Substitutions in a minibinder against a Vibrio tetratricopeptide repeat protein

The target is a tetratricopeptide repeat protein from Vibrio: YMEKEYSKAAHFTQAALSIKPSDERAINNLGLIALAKDQPRQALSIFSRHRTEPEALNNVGYFLILQGKPDEAIPYLQQAIDKNPAYYELANKNLERALAIVRERQDTSKVFLQ

The starting minibinder, which is the first template: SEELVREISELADELLARLDAGDSPENDRIIDRLIDEINEKLQEFIEEYEAEHGSGSGSSEEAFAILLAALQ

All structures and binding effects described here are predicted by computation, and none is measured.

The first variant has glutamine in place of binder Glu61, which forms a salt bridge with target Arg25. Predicted binding is essentially unchanged, and the template is kept. Gln61 has no lasting target contact, suggesting that the salt bridge contributes little.

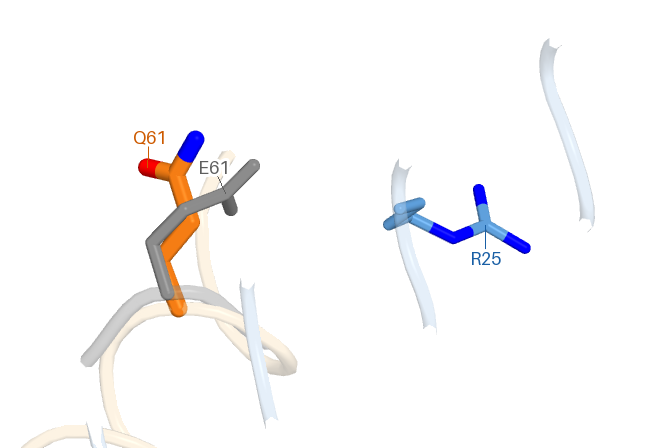
Glutamine in place of Glu61 near target Arg25, with the old side chain gray, the new one orange and the target blue. The close-ups each come from a single predicted structure, whose polar contacts are dashed; the text counts only contacts that most of the models share.

The next variant combines methionine in place of Ile35, glutamine in place of Asn39 and glutamine in place of Glu61. Ile35 rests against target Leu30, Asn39 grazes target Ala26 and Leu30, and Glu61 pairs with target Arg25. This is a better predicted binder and becomes the template. Met35 reaches target Ile46 and Arg49 as well as Leu30, binder Gln39 settles against target Ala26 and Leu30, and Gln61 again lacks a partner. Since Gln61 alone is neutral, the gain probably arises at position 35, position 39 or both.

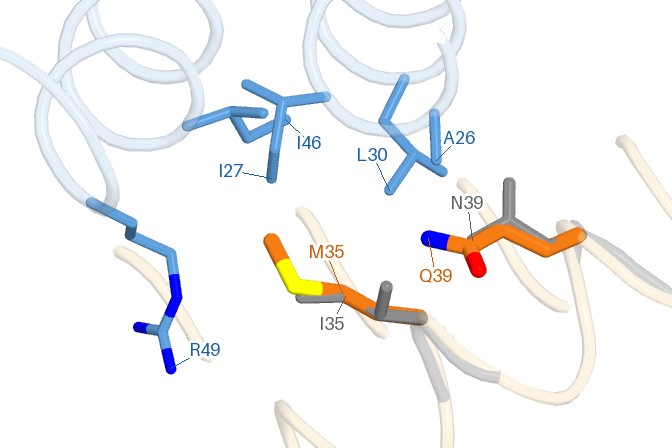
Methionine in place of Ile35 and glutamine in place of Asn39, superimposed near target Ala26, Leu30, Ile46 and Arg49.

Alanine in place of Leu16 comes with glutamate in place of Asp28. Leu16 touches target Ala34, Lys37, Gln39 and Gln42, whereas Asp28 has no persistent contact. The pair is predicted to improve binding and is carried forward. Ala16 touches only target Gln42, and Glu28 forms a salt bridge with target Arg49. Binder Ile8 also meets target Ile33, and binder Asp13 gains a hydrogen bond to target Gln39. The longer acid may reach Arg49 more easily, and alanine may let the first helix sit closer, but their effects cannot be separated.

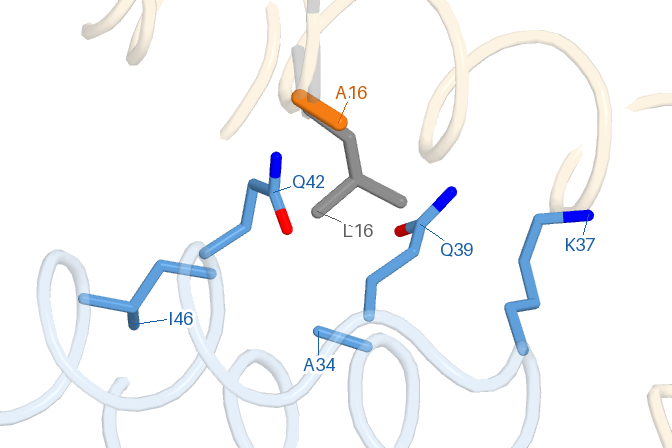
Alanine in place of Leu16, with target Ala34, Lys37, Gln39 and Gln42.

Another variant has valine in place of Asp13, tryptophan in place of Asp20 and methionine in place of Gln72. Asp13 makes polar contacts with target Lys37 and Gln39, Asp20 does so with target Arg41 and Gln42, and the terminal Gln72 touches target Ala36. The combination is predicted to impair binding severely and is dropped. No reliable bound arrangement emerges, possibly because two acids facing basic target residues are lost together.

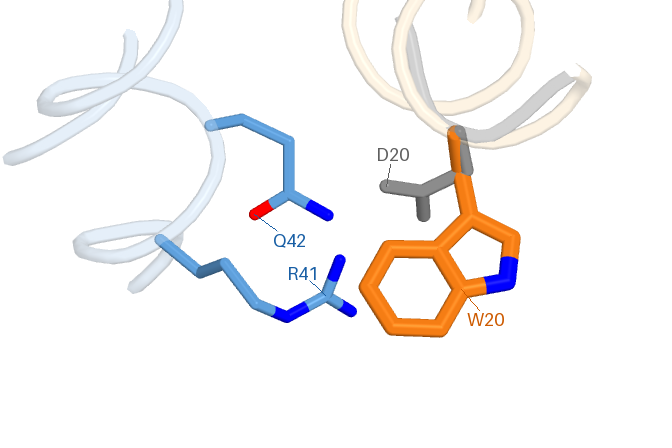
Tryptophan in place of Asp20, overlaid on the template near target Arg41 and Gln42.

Glutamine in place of Met35, phenylalanine in place of binder Gln39 and tryptophan in place of Leu68 are tried together. On the target, Met35 touches Leu30, Ile46 and Arg49, position 39 touches Ala26 and Leu30, and Leu68 covers Leu32, Ile33 and Ala36. The result is a far poorer predicted binder, so the template stands. The variant cannot be placed with confidence, and its two new aromatic rings may crowd the interface.

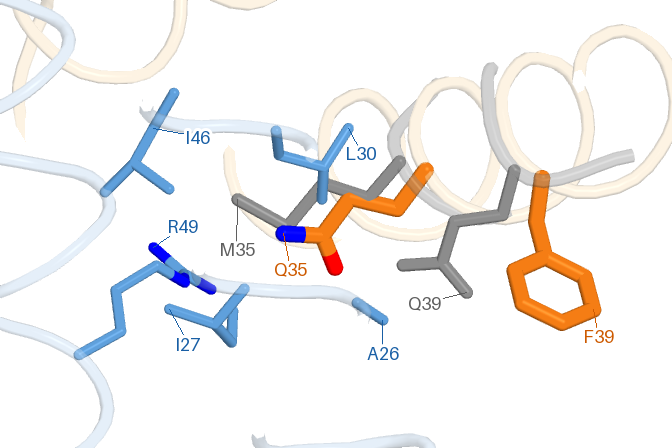
Phenylalanine in place of binder Gln39 and glutamine in place of Met35, overlaid near target Ala26, Leu30, Ile46 and Arg49.

The following variant carries glutamate in place of Ser9, tyrosine in place of Leu19 and tryptophan in place of Leu71. Ser9 hydrogen bonds to target Lys37, Leu19 lies against target Gln42 and Ile46, and Leu71 meets target Ile33. These substitutions are predicted to impair binding greatly and are discarded. The modelled complex is too uncertain to assign contacts, though all three side chains grow, making steric strain plausible.

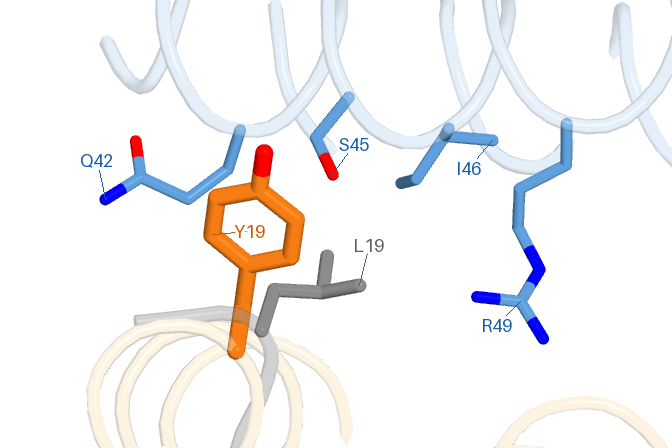
Tyrosine in place of Leu19, overlaid on the template near target Gln42, Ser45, Ile46 and Arg49.

Alanine in place of Arg18 alters a first-helix residue with no stable target contact. It makes no appreciable difference to predicted binding and is not retained. Ala18 is likewise unengaged, consistent with a position outside the interface.

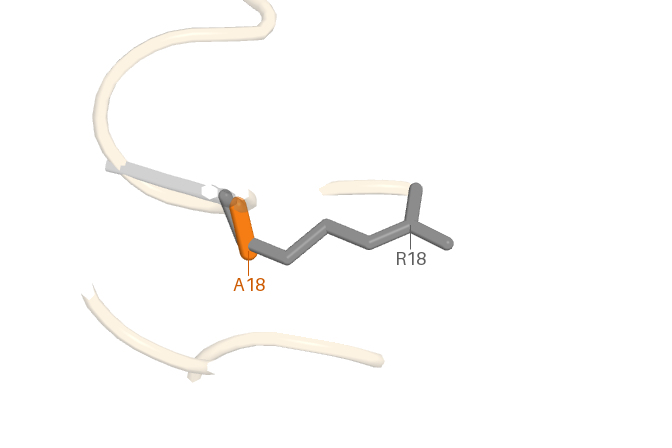
Alanine in place of Arg18, with no target residue near enough to draw.

Proline in place of Ala16 is combined with histidine in place of Asp20 and aspartate in place of Gln72. Ala16 touches target Gln42, Asp20 engages target Arg41 and Gln42, and Gln72 rests on target Ala36. A much poorer predicted binder results and is set aside. It has no well-defined position on the target. Proline may distort the first helix, and histidine removes the negative charge facing Arg41.

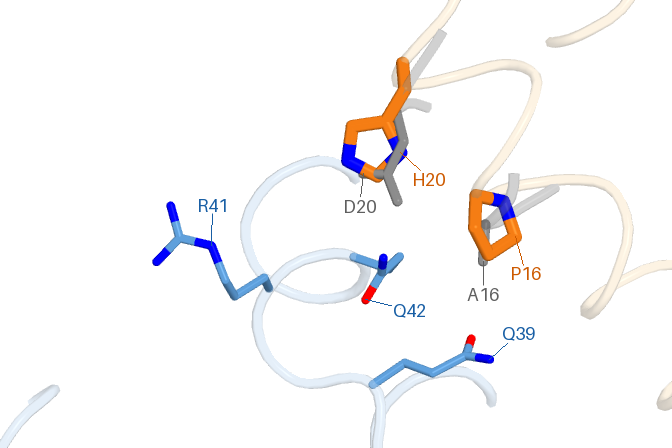
Proline in place of Ala16 and histidine in place of Asp20, with target Gln39, Arg41 and Gln42.

Glutamate in place of Asp36 and glutamine in place of Ser60 change two residues that lack lasting target contacts. Predicted binding stays about level, and the template remains. Neither longer side chain finds a partner, which probably explains the indifference.

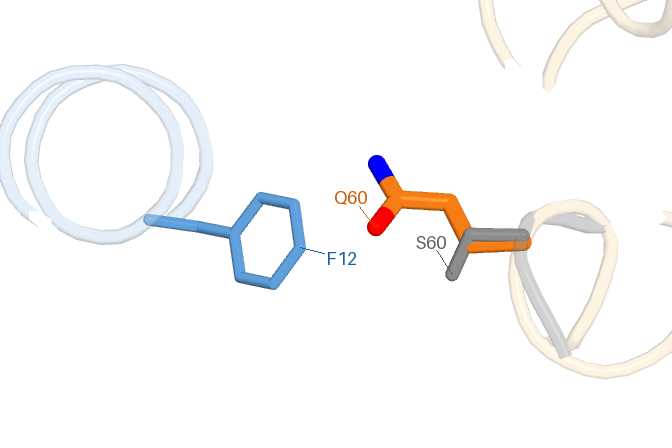
Glutamine in place of Ser60, superimposed near target Phe12.

Next come tyrosine in place of Leu19 and methionine in place of both binder Gln39 and Gln72. The original residues touch target Gln42 and Ile46, Ala26 and Leu30, and Ala36, respectively. The set is predicted to impair binding strongly and is not adopted. Tyr19 trades target Gln42 for Ser45, Met39 adds target Asn29, and Met72 adds target Gln67. These contacts do not explain the loss, although tyrosine may fit the leucine site poorly.

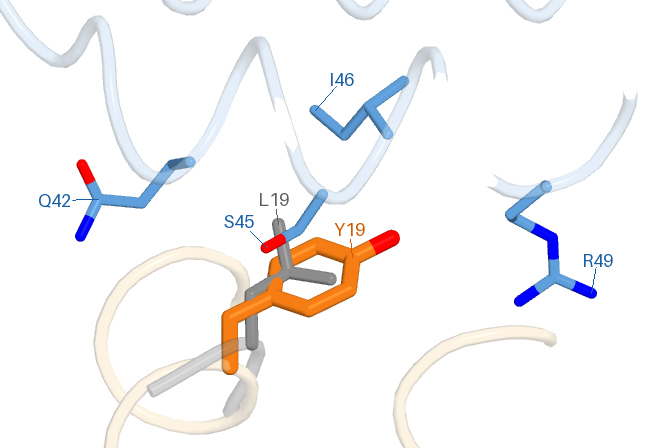
Tyrosine in place of Leu19, superimposed near target Gln42, Ser45, Ile46 and Arg49.

Isoleucine in place of Ala65 enlarges a third-helix residue that does not engage the target. The variant is neither a better nor a poorer predicted binder, leaving the template as it is. Ile65 also makes no stable contact, so its added hydrophobic surface apparently goes unused.

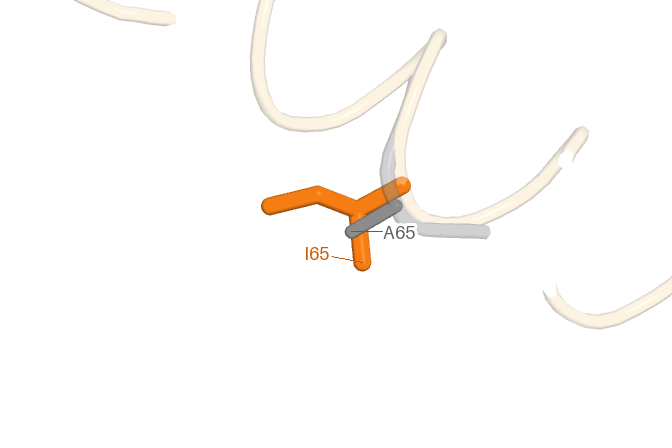
Isoleucine in place of Ala65, with no target residue close enough to show.

Glutamine in place of Leu42 accompanies leucine in place of Phe64 and isoleucine in place of Gln72. Leu42 touches target Asn29, Phe64 spans target Asn29, Leu32 and Ile33, and Gln72 meets target Ala36. This is a far poorer predicted binder and is rejected. No dependable complex is obtained, perhaps because a polar residue at 42 and a smaller one at 64 erode the hydrophobic cover over this target helix.

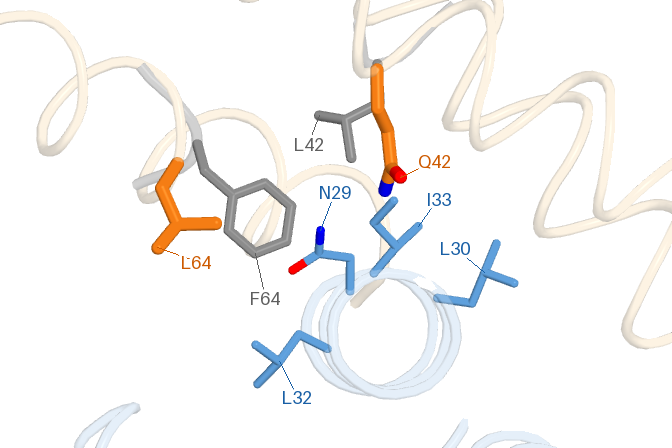
Leucine in place of Phe64 and glutamine in place of Leu42, overlaid near target Asn29, Leu30, Leu32 and Ile33.

Leucine in place of Ala12 is paired with tyrosine in place of Leu19. Ala12 lies against target Lys37, and Leu19 against target Gln42 and Ile46. Together they are predicted to impair binding markedly, and neither is kept. Leu12 adds target Ile33 and Ala34, while Tyr19 leaves target Ile46, touches Gln42 and Ser45, and hydrogen bonds to Arg49. Meanwhile, binder Ile8 loses target Ile33, and binder Asp20 loses its hydrogen bond to target Gln42. The extra bulk may displace the first helix.

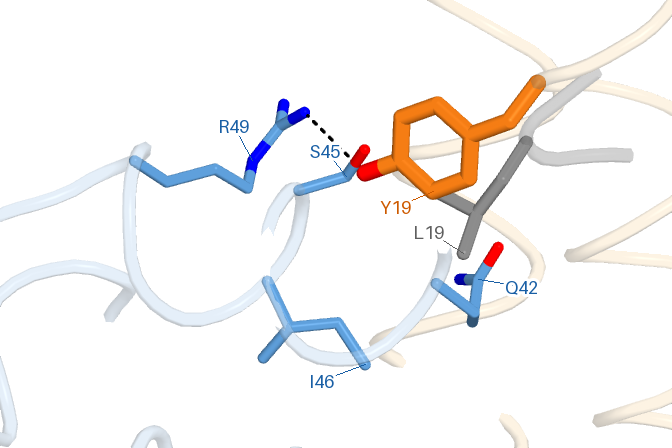
Tyrosine in place of Leu19, with target Gln42, Ser45, Ile46 and Arg49.

Leucine in place of Ile38 reshapes a side chain resting on target Leu30. Predicted binding is much the same, so Ile38 stays. Leu38 preserves that contact, although binder Met35 loses target Ile46. Either isomer seems adequate, and the lost contact appears dispensable.

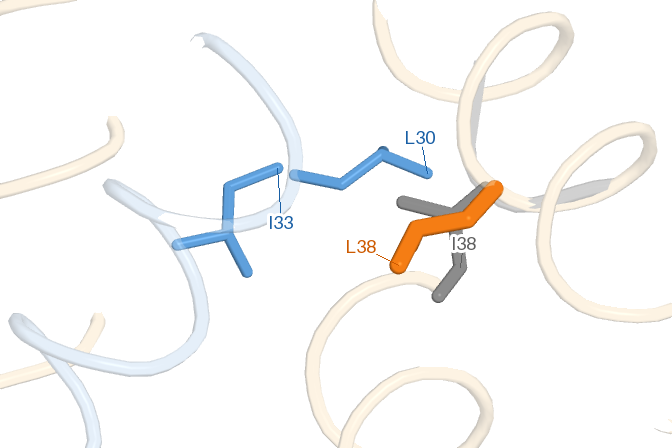
Leucine in place of Ile38, superimposed near target Leu30 and Ile33.

A further variant has aspartate in place of Ala12, which touches target Lys37, and phenylalanine in place of Leu68, which touches target Leu32, Ile33 and Ala36. It is a much poorer predicted binder and is not carried forward. Phe68 keeps the same partners. Asp12 meets target Ile33, forms a salt bridge with Lys37 and hydrogen bonds to Gln42, and binder Ser9 gains a backbone hydrogen bond to target Lys37. However, binder Asp13 loses its bond to target Gln39, and binder Asp20 its bridge to target Arg41. Burying a charge or accommodating the ring may cost more than the new bonds return.

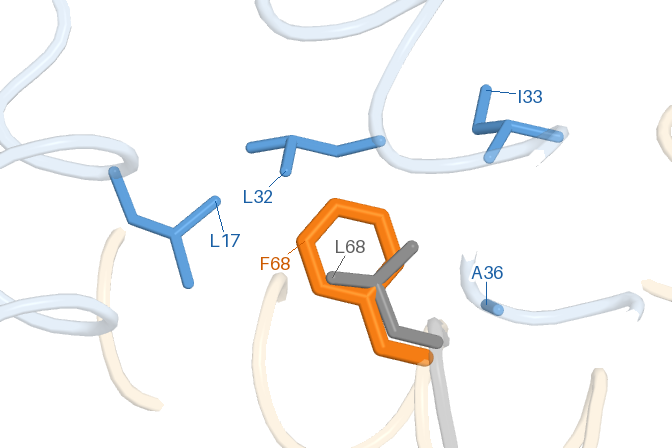
Phenylalanine in place of Leu68, superimposed near target Leu17, Leu32, Ile33 and Ala36.

Histidine in place of Asp20 is joined by phenylalanine in place of Met35 and arginine in place of Leu71. Asp20 engages target Arg41 and Gln42, Met35 touches target Leu30, Ile46 and Arg49, and Leu71 meets target Ile33. The trio is predicted to impair binding sharply, and the template holds. The binder's placement becomes uncertain. A charge beside hydrophobic Ile33, a rigid ring at 35 or the lost acid could each contribute.

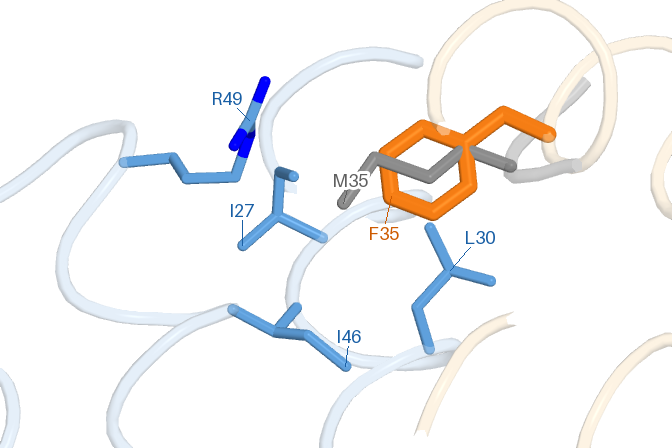
Phenylalanine in place of Met35, overlaid on the template near target Ile27, Leu30, Ile46 and Arg49.

Glutamine in place of Met35, which touches target Leu30, Ile46 and Arg49, is then tried alone. It is predicted to improve binding and enters the template. Gln35 retains only target Leu30, so contacts do not account for the gain, though a polar side chain may suit a partly exposed site. The earlier loss in a variant containing Gln35 therefore probably stems from Phe39, Trp68 or the combination.

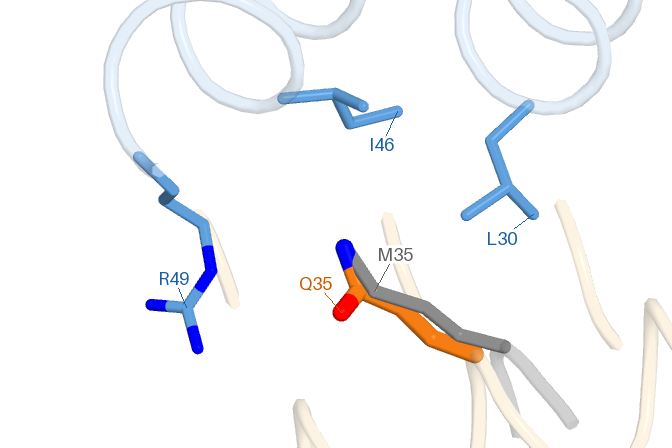
Glutamine in place of Met35, with target Leu30, Ile46 and Arg49.

The best design, a far better predicted binder than the start, carries Ala16, Glu28, Gln35, Gln39 and Gln61: SEELVREISELADELAARLDAGDSPENERIIDRLQDEIQEKLQEFIEEYEAEHGSGSGSSQEAFAILLAALQ

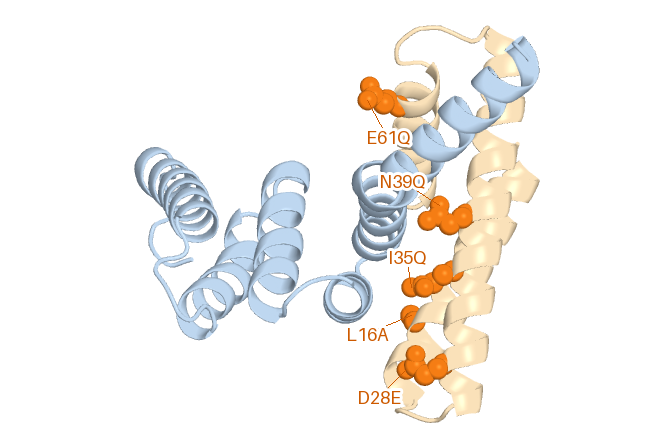
The final complex, with the target pale blue, the binder pale orange and side chains that differ from the start as orange spheres.

The predictions favor a binder that covers the target's Asn29 to Ile33 stretch with hydrophobic side chains: Ile38 on target Leu30, Leu42 on target Asn29, and Ile8, Phe64, Leu68 and Leu71 around target Ile33. Glutamines suit binder positions 35 and 39 beside target Leu30, with the latter hydrogen bonding to the backbone of target Ala26. Along the first helix, the favored pattern is alanine at 12 and 16, with leucine at 19 against target Gln42, Ser45 and Ile46. Polar binder residues complete the interface, with Ser9 and Asp13 on target Lys37, Asp20 on target Gln42, Glu28 and Asp32 on target Arg49, and Gln72 on target Ala36.

The substitutions tried at binder positions 18, 36, 60, 61 and 65 matter little. The predictions disfavor variants with larger residues at 12, 19, 68 or 71, proline at 16, loss of the acids at 13 and 20, or less hydrophobic bulk at 42 and 64, although each of these appears only alongside other substitutions. Overall, they favor side chains that fit the available space over those that simply touch more of the target.